Minibinder design against a Raineyella LuxR family transcriptional regulator

Target sequence, which may be one domain of the regulator: MANPNVHDMARNLTEKAASEDAGRASHTLYGGHDKALRQTLIVLQEGQELAAHESPGEATLLVLEGRVRVSAGDGEWEGADGDLVPMPPSRHSVAALSDVVMLLTVVK

Starting design, a 94-residue minibinder: GLSEAERREIARIARDFFLAVLSKREIRRILRERESMTPDEFFNLLLDVYYGALAAGKSGEATEGFQRVLYSDKSADPAVIELRVEALREAAAQ

Computed backbone of the complex, before any changes:
């Protein structure tokens, strides 16, 4: 079994987001029904967002490309290329300030 | 194990989510593809559907309910896997 390559998958998801006229695509690189750890690669075009949702657990967002803004009830903050952004434990959203590629890691 | 009330509630939550975020064509494709998937592959597909819904602005009650199904302690129960499959079949029939 070959290890997934994040850059190859990011390219595939970026093409999928553009070709399906949705502006978004995702693929879970690690996870499973009996796993606590879940890692999902997400591509958003500029102006798209992950809509507000409750935190499903302890989470980080690694920004592989682009810029994001994380918003929660008590503030907002940004991340860019190479930043590892801890997600708040509260309800939050993630807005794409540019085209972005990001890896979401959640432990439930 | 799961009580009958818990099974009905999980199935309802999953069905409502699938109807809210997937077309019938997409549901039928997932049902066909599932036949060749491991339980982990199927679970990961459902995670992808969930994050796709969030990215599409679909953050309502159905999506929040489905997050709880995906992230609950009972997510590993084999019965929950089959309830999700049943929910897809019900959604496709509507």
């Amino acid at each position: 079994m070959a290890n997934p390559n994040v850059h190859d998958m990011a390219r595939n998801l970026t093409e999928k987001a553009a070709s399906e006229d949705a502006g978004r695509a995702s693929h879970t690189l690690y996870g499973g029904h009996d796993k606590a750890l879940r890692q999902t690669l997400i591509v958003l075009q500029e102006g798209q967002e992950l809509a507000a949702h409750e935190s499903p657990g302890e989470a980080t967002l690694l920004v592989l490309e682009g810029r994001v803004r994380v918003s929660a009830g008590d503030g907002e903050w940004e991340g860019a290329d190479g930043d590892l952004v801890p997600m708040p434990p509260s309800r939050h959203s993630v807005a794409a300030l540019s085209d972005v590629v990001m890896l979401l890691t959640v432990v439930k | 194990g799961l009580s009958e009330a818990e099974r009905r509630e999980i199935a309802r939550i999953a069905r409502d989510f699938f109807l809210a975020v997937l077309s019938k064509r997409e549901i039928r494709r997932i049902l066909r593809e599932r036949e060749s998937m491991t339980p982990d592959e199927f679970f990961n597909l459902l995670l992808d559907v969930y994050y796709g819904a969030l990215a599409a602005g679909k953050s309502g009650e159905a999506t929040e309910g489905f997050q709880r199904v995906l992230y609950s302690d009972k997510s590993a129960d084999p019965a929950v896997i089959e309830l999700r499959v049943e929910a897809l079949r019900e959604a496709a029939a509507q």

The site combined a strand surface of the target (R24, S26, H27, T28, R38, T40, I42, L104 and V106) with loop residues at G31–K35, A51–P56, R91 and K108. The binder laid helix 3 across the strands, while helix 4 and the segment after it reached the surrounding loops. All structures and binding effects described here were computed, and none should be taken as an experimental result.

Round 1 introduced N44→D and A76→L, which were predicted to impair binding severely. Binder N44, on helix 3, had hydrogen-bonded to the backbone of target G31 and G32, whereas D44 turned to target H27 and T28. Aspartate lacks the amide NH2 that can donate to backbone carbonyls, which may explain the shift. In the binder loop, L76 lay against target G32 and H33 but lost the backbone hydrogen bond that A76 had made to H33. Binder D40 also loosened its hold on that target loop. The starting design was kept.

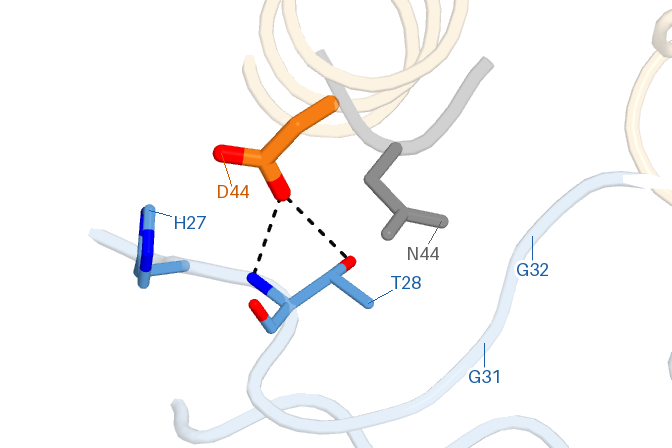
N44→D with target H27, T28, G31 and G32, showing the old side chain in gray, the new one in orange and target residues in blue. Here and below, any dashes link polar atoms that lie close in one sampled model; a bond that most other predictions lack is treated as absent in the text.

Round 2 combined E64→D with S75→A, for a predicted gain. On helix 4, the shorter D64 kept the salt bridge to target R91. Loop residue S75 had hydrogen-bonded to the backbone of target H33, which A75 only grazed. A shorter acid may form the same ion pair with less flexibility to give up, but the contacts did not establish a cause. Both mutations were carried forward.

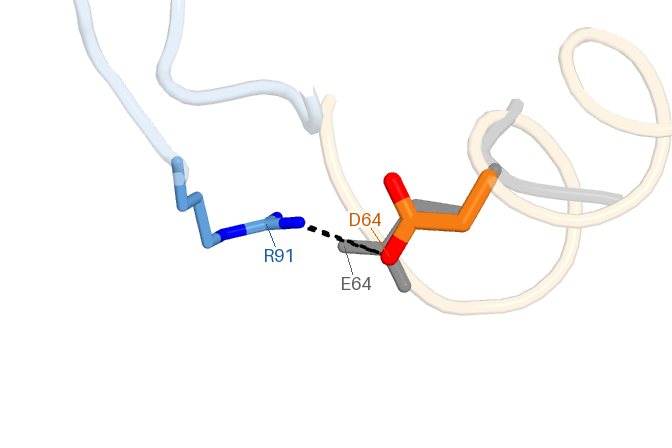
E64→D with target R91.

In round 3, L47→N and L54→M were disfavored by the calculation. On helix 3, L47 had rested against target T28 and R38, and N47 instead hydrogen-bonded to target T28 and T40. M54 kept the backbone bond to target A51 and the contact with H53, but lacked leucine's packing against target L50. Lost contact with either R38 or L50 could have been responsible, and neither mutation was retained.

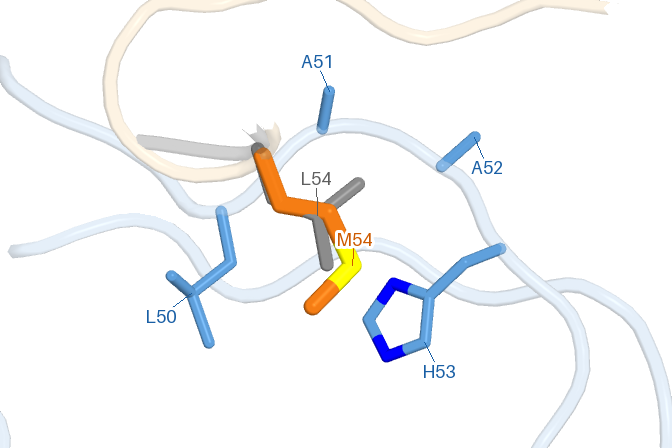
L54→M with target L50, A51, A52 and H53.

Round 4 made I27→K on helix 2 and L83→A on helix 5, and predicted binding was essentially unchanged. Neither position had lasting contact with the target before or after, which probably explains the tolerance. Binder N44 lost its bond to the target G31 backbone at no evident cost. The best design so far remained that of round 2.

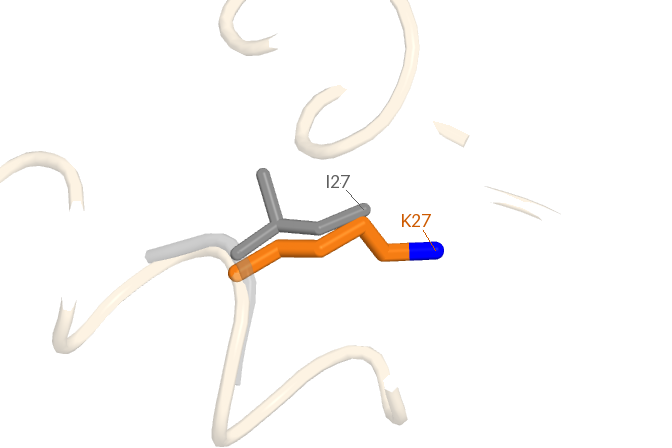
I27→K, with no target residue near enough to be drawn.

Round 5 brought together F43→I, Y51→F, Q67→N and D73→L, and the variant was predicted to bind much more weakly. The ring of binder F43 had covered target G32, H33 and R38, while I43 only brushed R38. L73 could not replace the salt bridge from D73 to target K108. F51 still sat on target T40, I42 and L104, and N67 kept the bond to the target E54 backbone with less packing. The lost ring at 43 was a plausible cause among several, and the set was discarded.

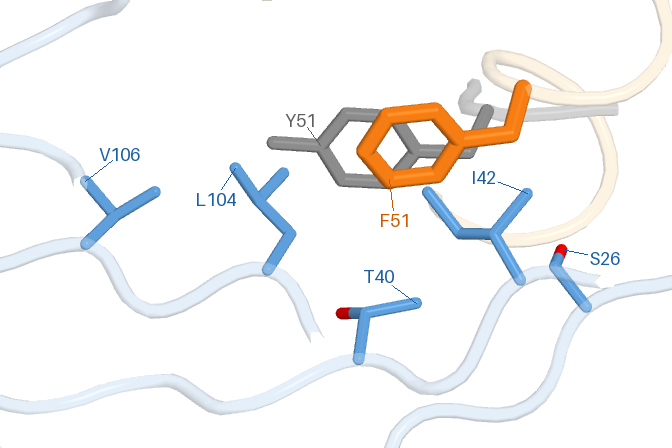
Y51→F with target S26, T40, I42, L104 and V106.

In round 6, M37→L, P39→N, L47→Q and G65→S were together predicted to improve binding. Q47 replaced leucine's nonpolar contacts with hydrogen bonds to target T28, R38 and T40. An amide suits this patch of hydroxyl and guanidinium groups, and glutamine's extra length apparently let it reach R38 where asparagine had not. Binder positions 37 and 65 made no sustained target contact, and 39 only skimmed target H33. Q47 was the most visible explanation, although it was not tested alone. All four mutations entered the best design so far.

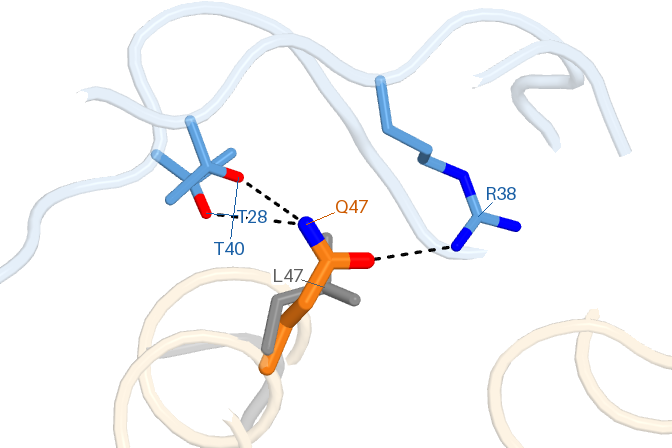
L47→Q with target T28, R38 and T40.

Round 7 tried D40→A, Y51→I, Y71→M and D73→E, with a large predicted loss. A40 no longer packed on target G32. I51 kept target I42 but traded L104 for S26, and on helix 4, M71 lost the contact that tyrosine had made with target V106. E73 had the same charge as aspartate yet hardly reached target K108. Binder Q47 also lost its bonds to target T28 and R38. Removing both rings may have left the hydrophobic strand residues poorly covered. None of these mutations was kept.

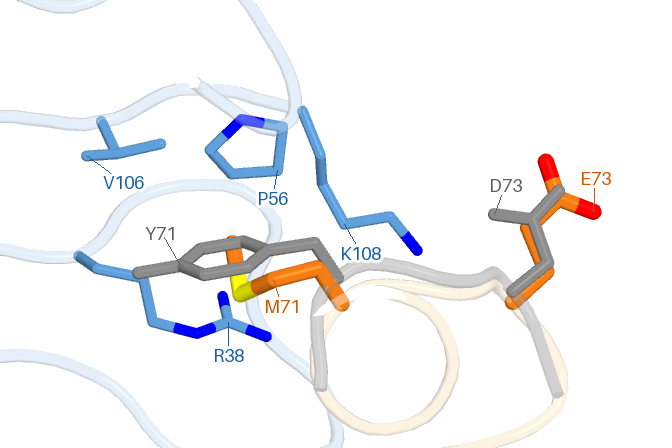
Y71→M and D73→E with target R38, P56, V106 and K108.

Round 8 paired A62→P on helix 4 with R84→L on helix 5, and the calculation favored the result. Neither position held a steady target contact in either form. Elsewhere, binder S59 gained hydrogen bonds to target R91 and the A52 backbone, and binder Q67 settled against target P56, while contacts from F43 to target R38 and from N44 to target G31 faded. Proline near the start of helix 4 may have ordered the preceding loop, though any such effect was indirect and could not be separated from that of L84. Both mutations were adopted.

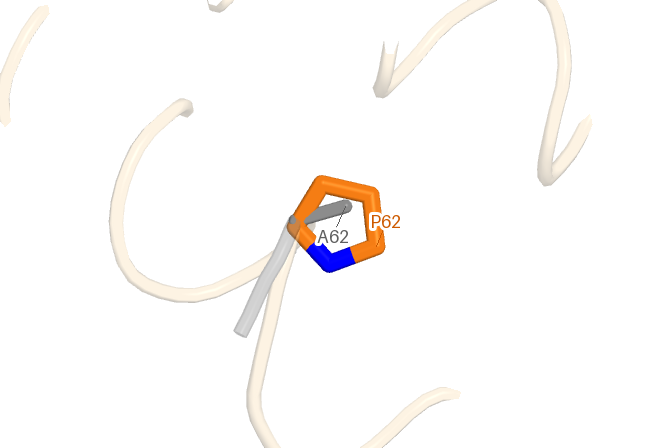
A62→P, with no target residue within drawing range.

In round 9, D48→N and Y51→F were predicted to be very damaging. N48 kept aspartate's hydrogen bonds to target T28, but lost the packing on T28 and the backbone bond to target S26. F51 stayed on target I42 and L104 and added T40. These modest differences did not readily explain so large an effect. The charge at 48 or the hydroxyl at 51 may have mattered more than the contacts showed. The round 8 design stayed in place.

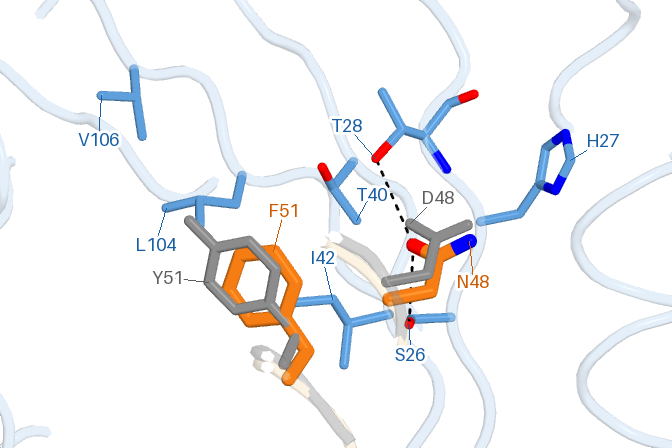
D48→N and Y51→F with target S26, H27, T28, T40, I42, L104 and V106.

Round 10 made F43→K and L54→Y, which were strongly disfavored by the calculation. The variant could not be placed reliably on the target, so its contacts were unknown. Binder F43 had packed against target G32 and H33, and L54 against target L50 and H53. Lysine may have been repelled by nearby target R38, and tyrosine may have been too bulky for the leucine's space. Both were dropped.

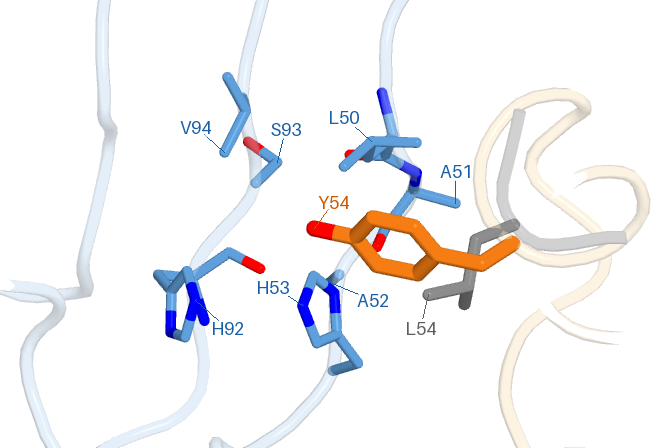
L54→Y, with the variant laid onto the earlier design's pose, beside target L50, A51, A52, H53, H92, S93 and V94.

With D48→E and Y71→T, the round 11 variant was predicted to bind more weakly. E48 still bonded to the target T28 backbone and gained a bond to H27, but lost the bonds to the T28 side chain and S26. T71 touched target P56 and K108 without spanning to R38 and V106 as tyrosine had. The longer acid and the smaller side chain each seemed a poorer fit, and the best design so far did not change.

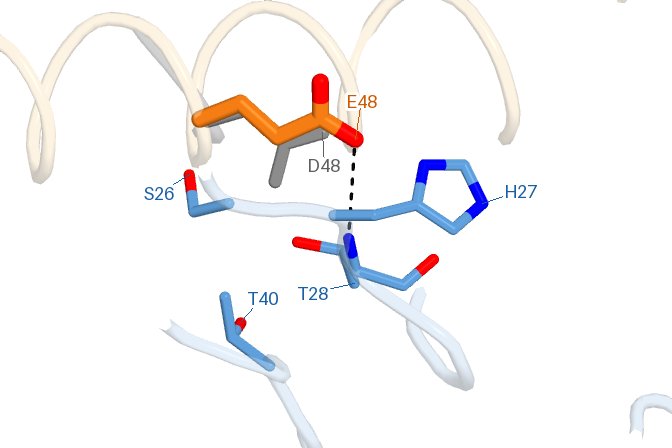
D48→E with target S26, H27, T28 and T40.

In round 12, N39→P and A76→G were predicted to be tolerated, with no clear gain or loss. The restored proline gave up a marginal contact with target H33. G76 only skirted target H33 and D34, where alanine had made a backbone bond and packed. The salt bridge from binder D73 to target K108 also disappeared, while the backbone of binder S72 bonded to K108. These peripheral contacts appeared dispensable or replaceable. The mutations were not carried forward.

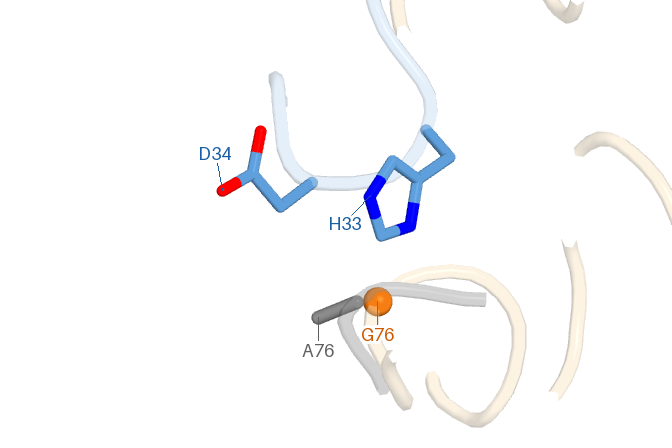
A76→G with target H33 and D34.

Round 13 combined F43→D, D48→T, Y51→I and Y71→F, and a steep predicted loss followed. D43 formed a salt bridge with target R38, and T48 kept bonding to target T28 but left S26 and H27. I51 lost target L104, and F71 lost R38. Binder Q47 gave up its hydrogen bonds to target T28, R38 and T40. The new ion pair evidently did not compensate, and D43 may have competed with Q47 for the arginine. The set was rejected.

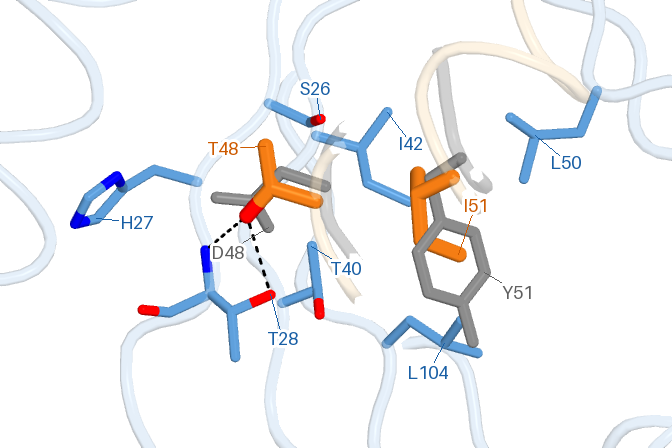
Y51→I and D48→T with target S26, H27, T28, T40, I42, L50 and L104.

Round 14 tested F43→Y with N44→D, which were predicted to impair binding greatly. Both residues kept their predecessors' contacts, Y43 with target G32 and H33, and D44 with target T28, G31 and G32. Further away, binder D40, L70 and P78 lost contact with target K35, R38 and H33, respectively. The local contacts did not explain the outcome, though as in round 1, an added acid between binder D40 and D48 may have been unfavorable. Neither mutation was kept.

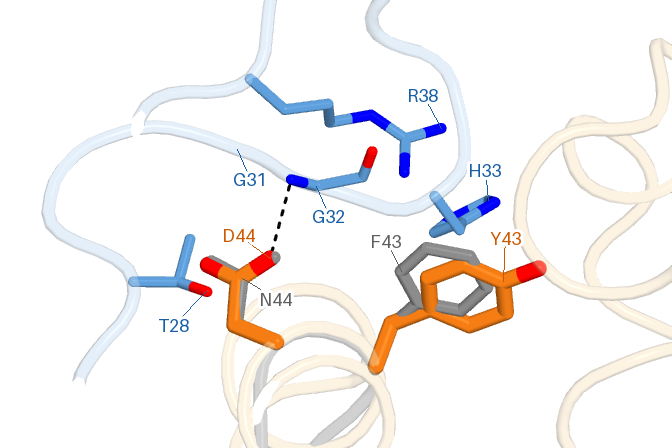
F43→Y and N44→D with target T28, G31, G32, H33 and R38.

In round 15, F43→P, L54→F, A55→M and D64→H were predicted to be highly damaging. No dependable binding pose emerged, so the reasons could only be inferred. Proline could have distorted helix 3, and the larger residues at 54 and 55 could have crowded target L50, H53 and R24. Histidine would also be a poor substitute for the acid paired with target R91. The best design so far was unchanged.

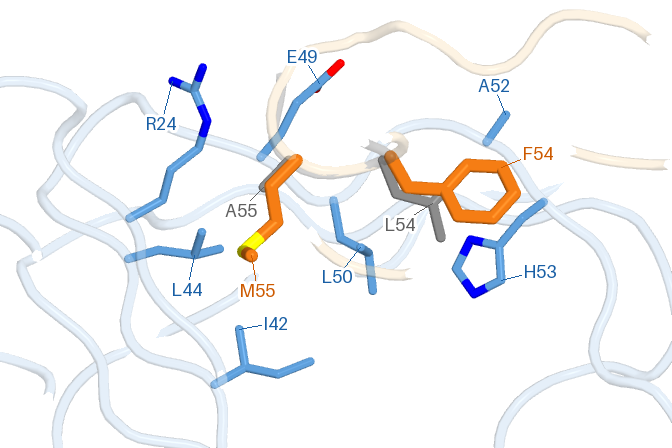
A55→M and L54→F with target R24, I42, L44, E49, L50, A52 and H53.

Round 16 paired F43→Y with D64→L, for a predicted loss. Y43 again lay on target G32 and H33. L64 packed against target H53 in place of the salt bridge to R91, binder S59 lost its bonds to target A52 and R91, and binder L54 came away from target L50. Disruption of the polar network around R91 was a likely contributor. The drop was smaller than in round 14, which cast further suspicion on N44→D without clearing Y43. These mutations were also discarded.

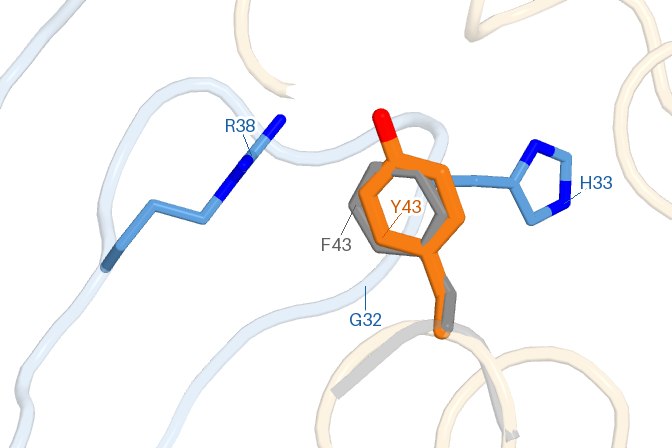
F43→Y with target G32, H33 and R38.

The best design overall came from round 8 and was predicted to bind much more tightly than the start, with a confidently modelled interface. It carried M37→L, P39→N, L47→Q, A62→P, E64→D, G65→S, S75→A and R84→L.

Final sequence: GLSEAERREIARIARDFFLAVLSKREIRRILRERESLTNDEFFNLLQDVYYGALAAGKSGEPTDSFQRVLYSDKAADPAVIELLVEALREAAAQ

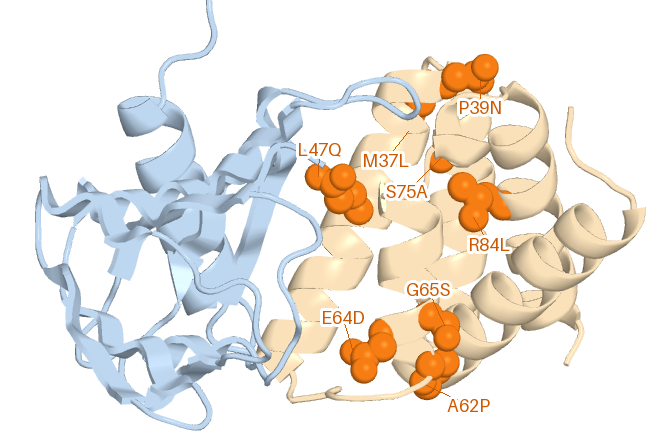
The whole final complex, with the target in pale blue, the binder in pale orange and side chains that differ from the start as orange spheres.

The predictions favored a binder whose helix 3 matched the target's polar strand surface with precisely sized side chains: glutamine at 47 for target T28, R38 and T40, aspartate at 48 for target S26–T28, and a neutral asparagine at 44 for the target's G31–G32 backbone. Around these they favored phenylalanine at 43 against target G32 and H33, tyrosine at 51 over target I42 and L104, and leucine at 54 beside target L50 and H53. On helix 4, the preferred residues were tyrosine at 71, spanning target R38, P56, V106 and K108, and a short acid at 64, which engaged target R91 together with binder S59. Binder positions 27, 39, 76 and 83 had some latitude.

The calculation disfavored variants that put an acid at 44, changed the length or charge at 48, replaced the aromatic residues at 43, 51 or 71 even with close relatives, enlarged 54, or removed the charge at 64. Because mutations were always made in groups, these preferences were inferred from combinations and remain uncertain for any single position.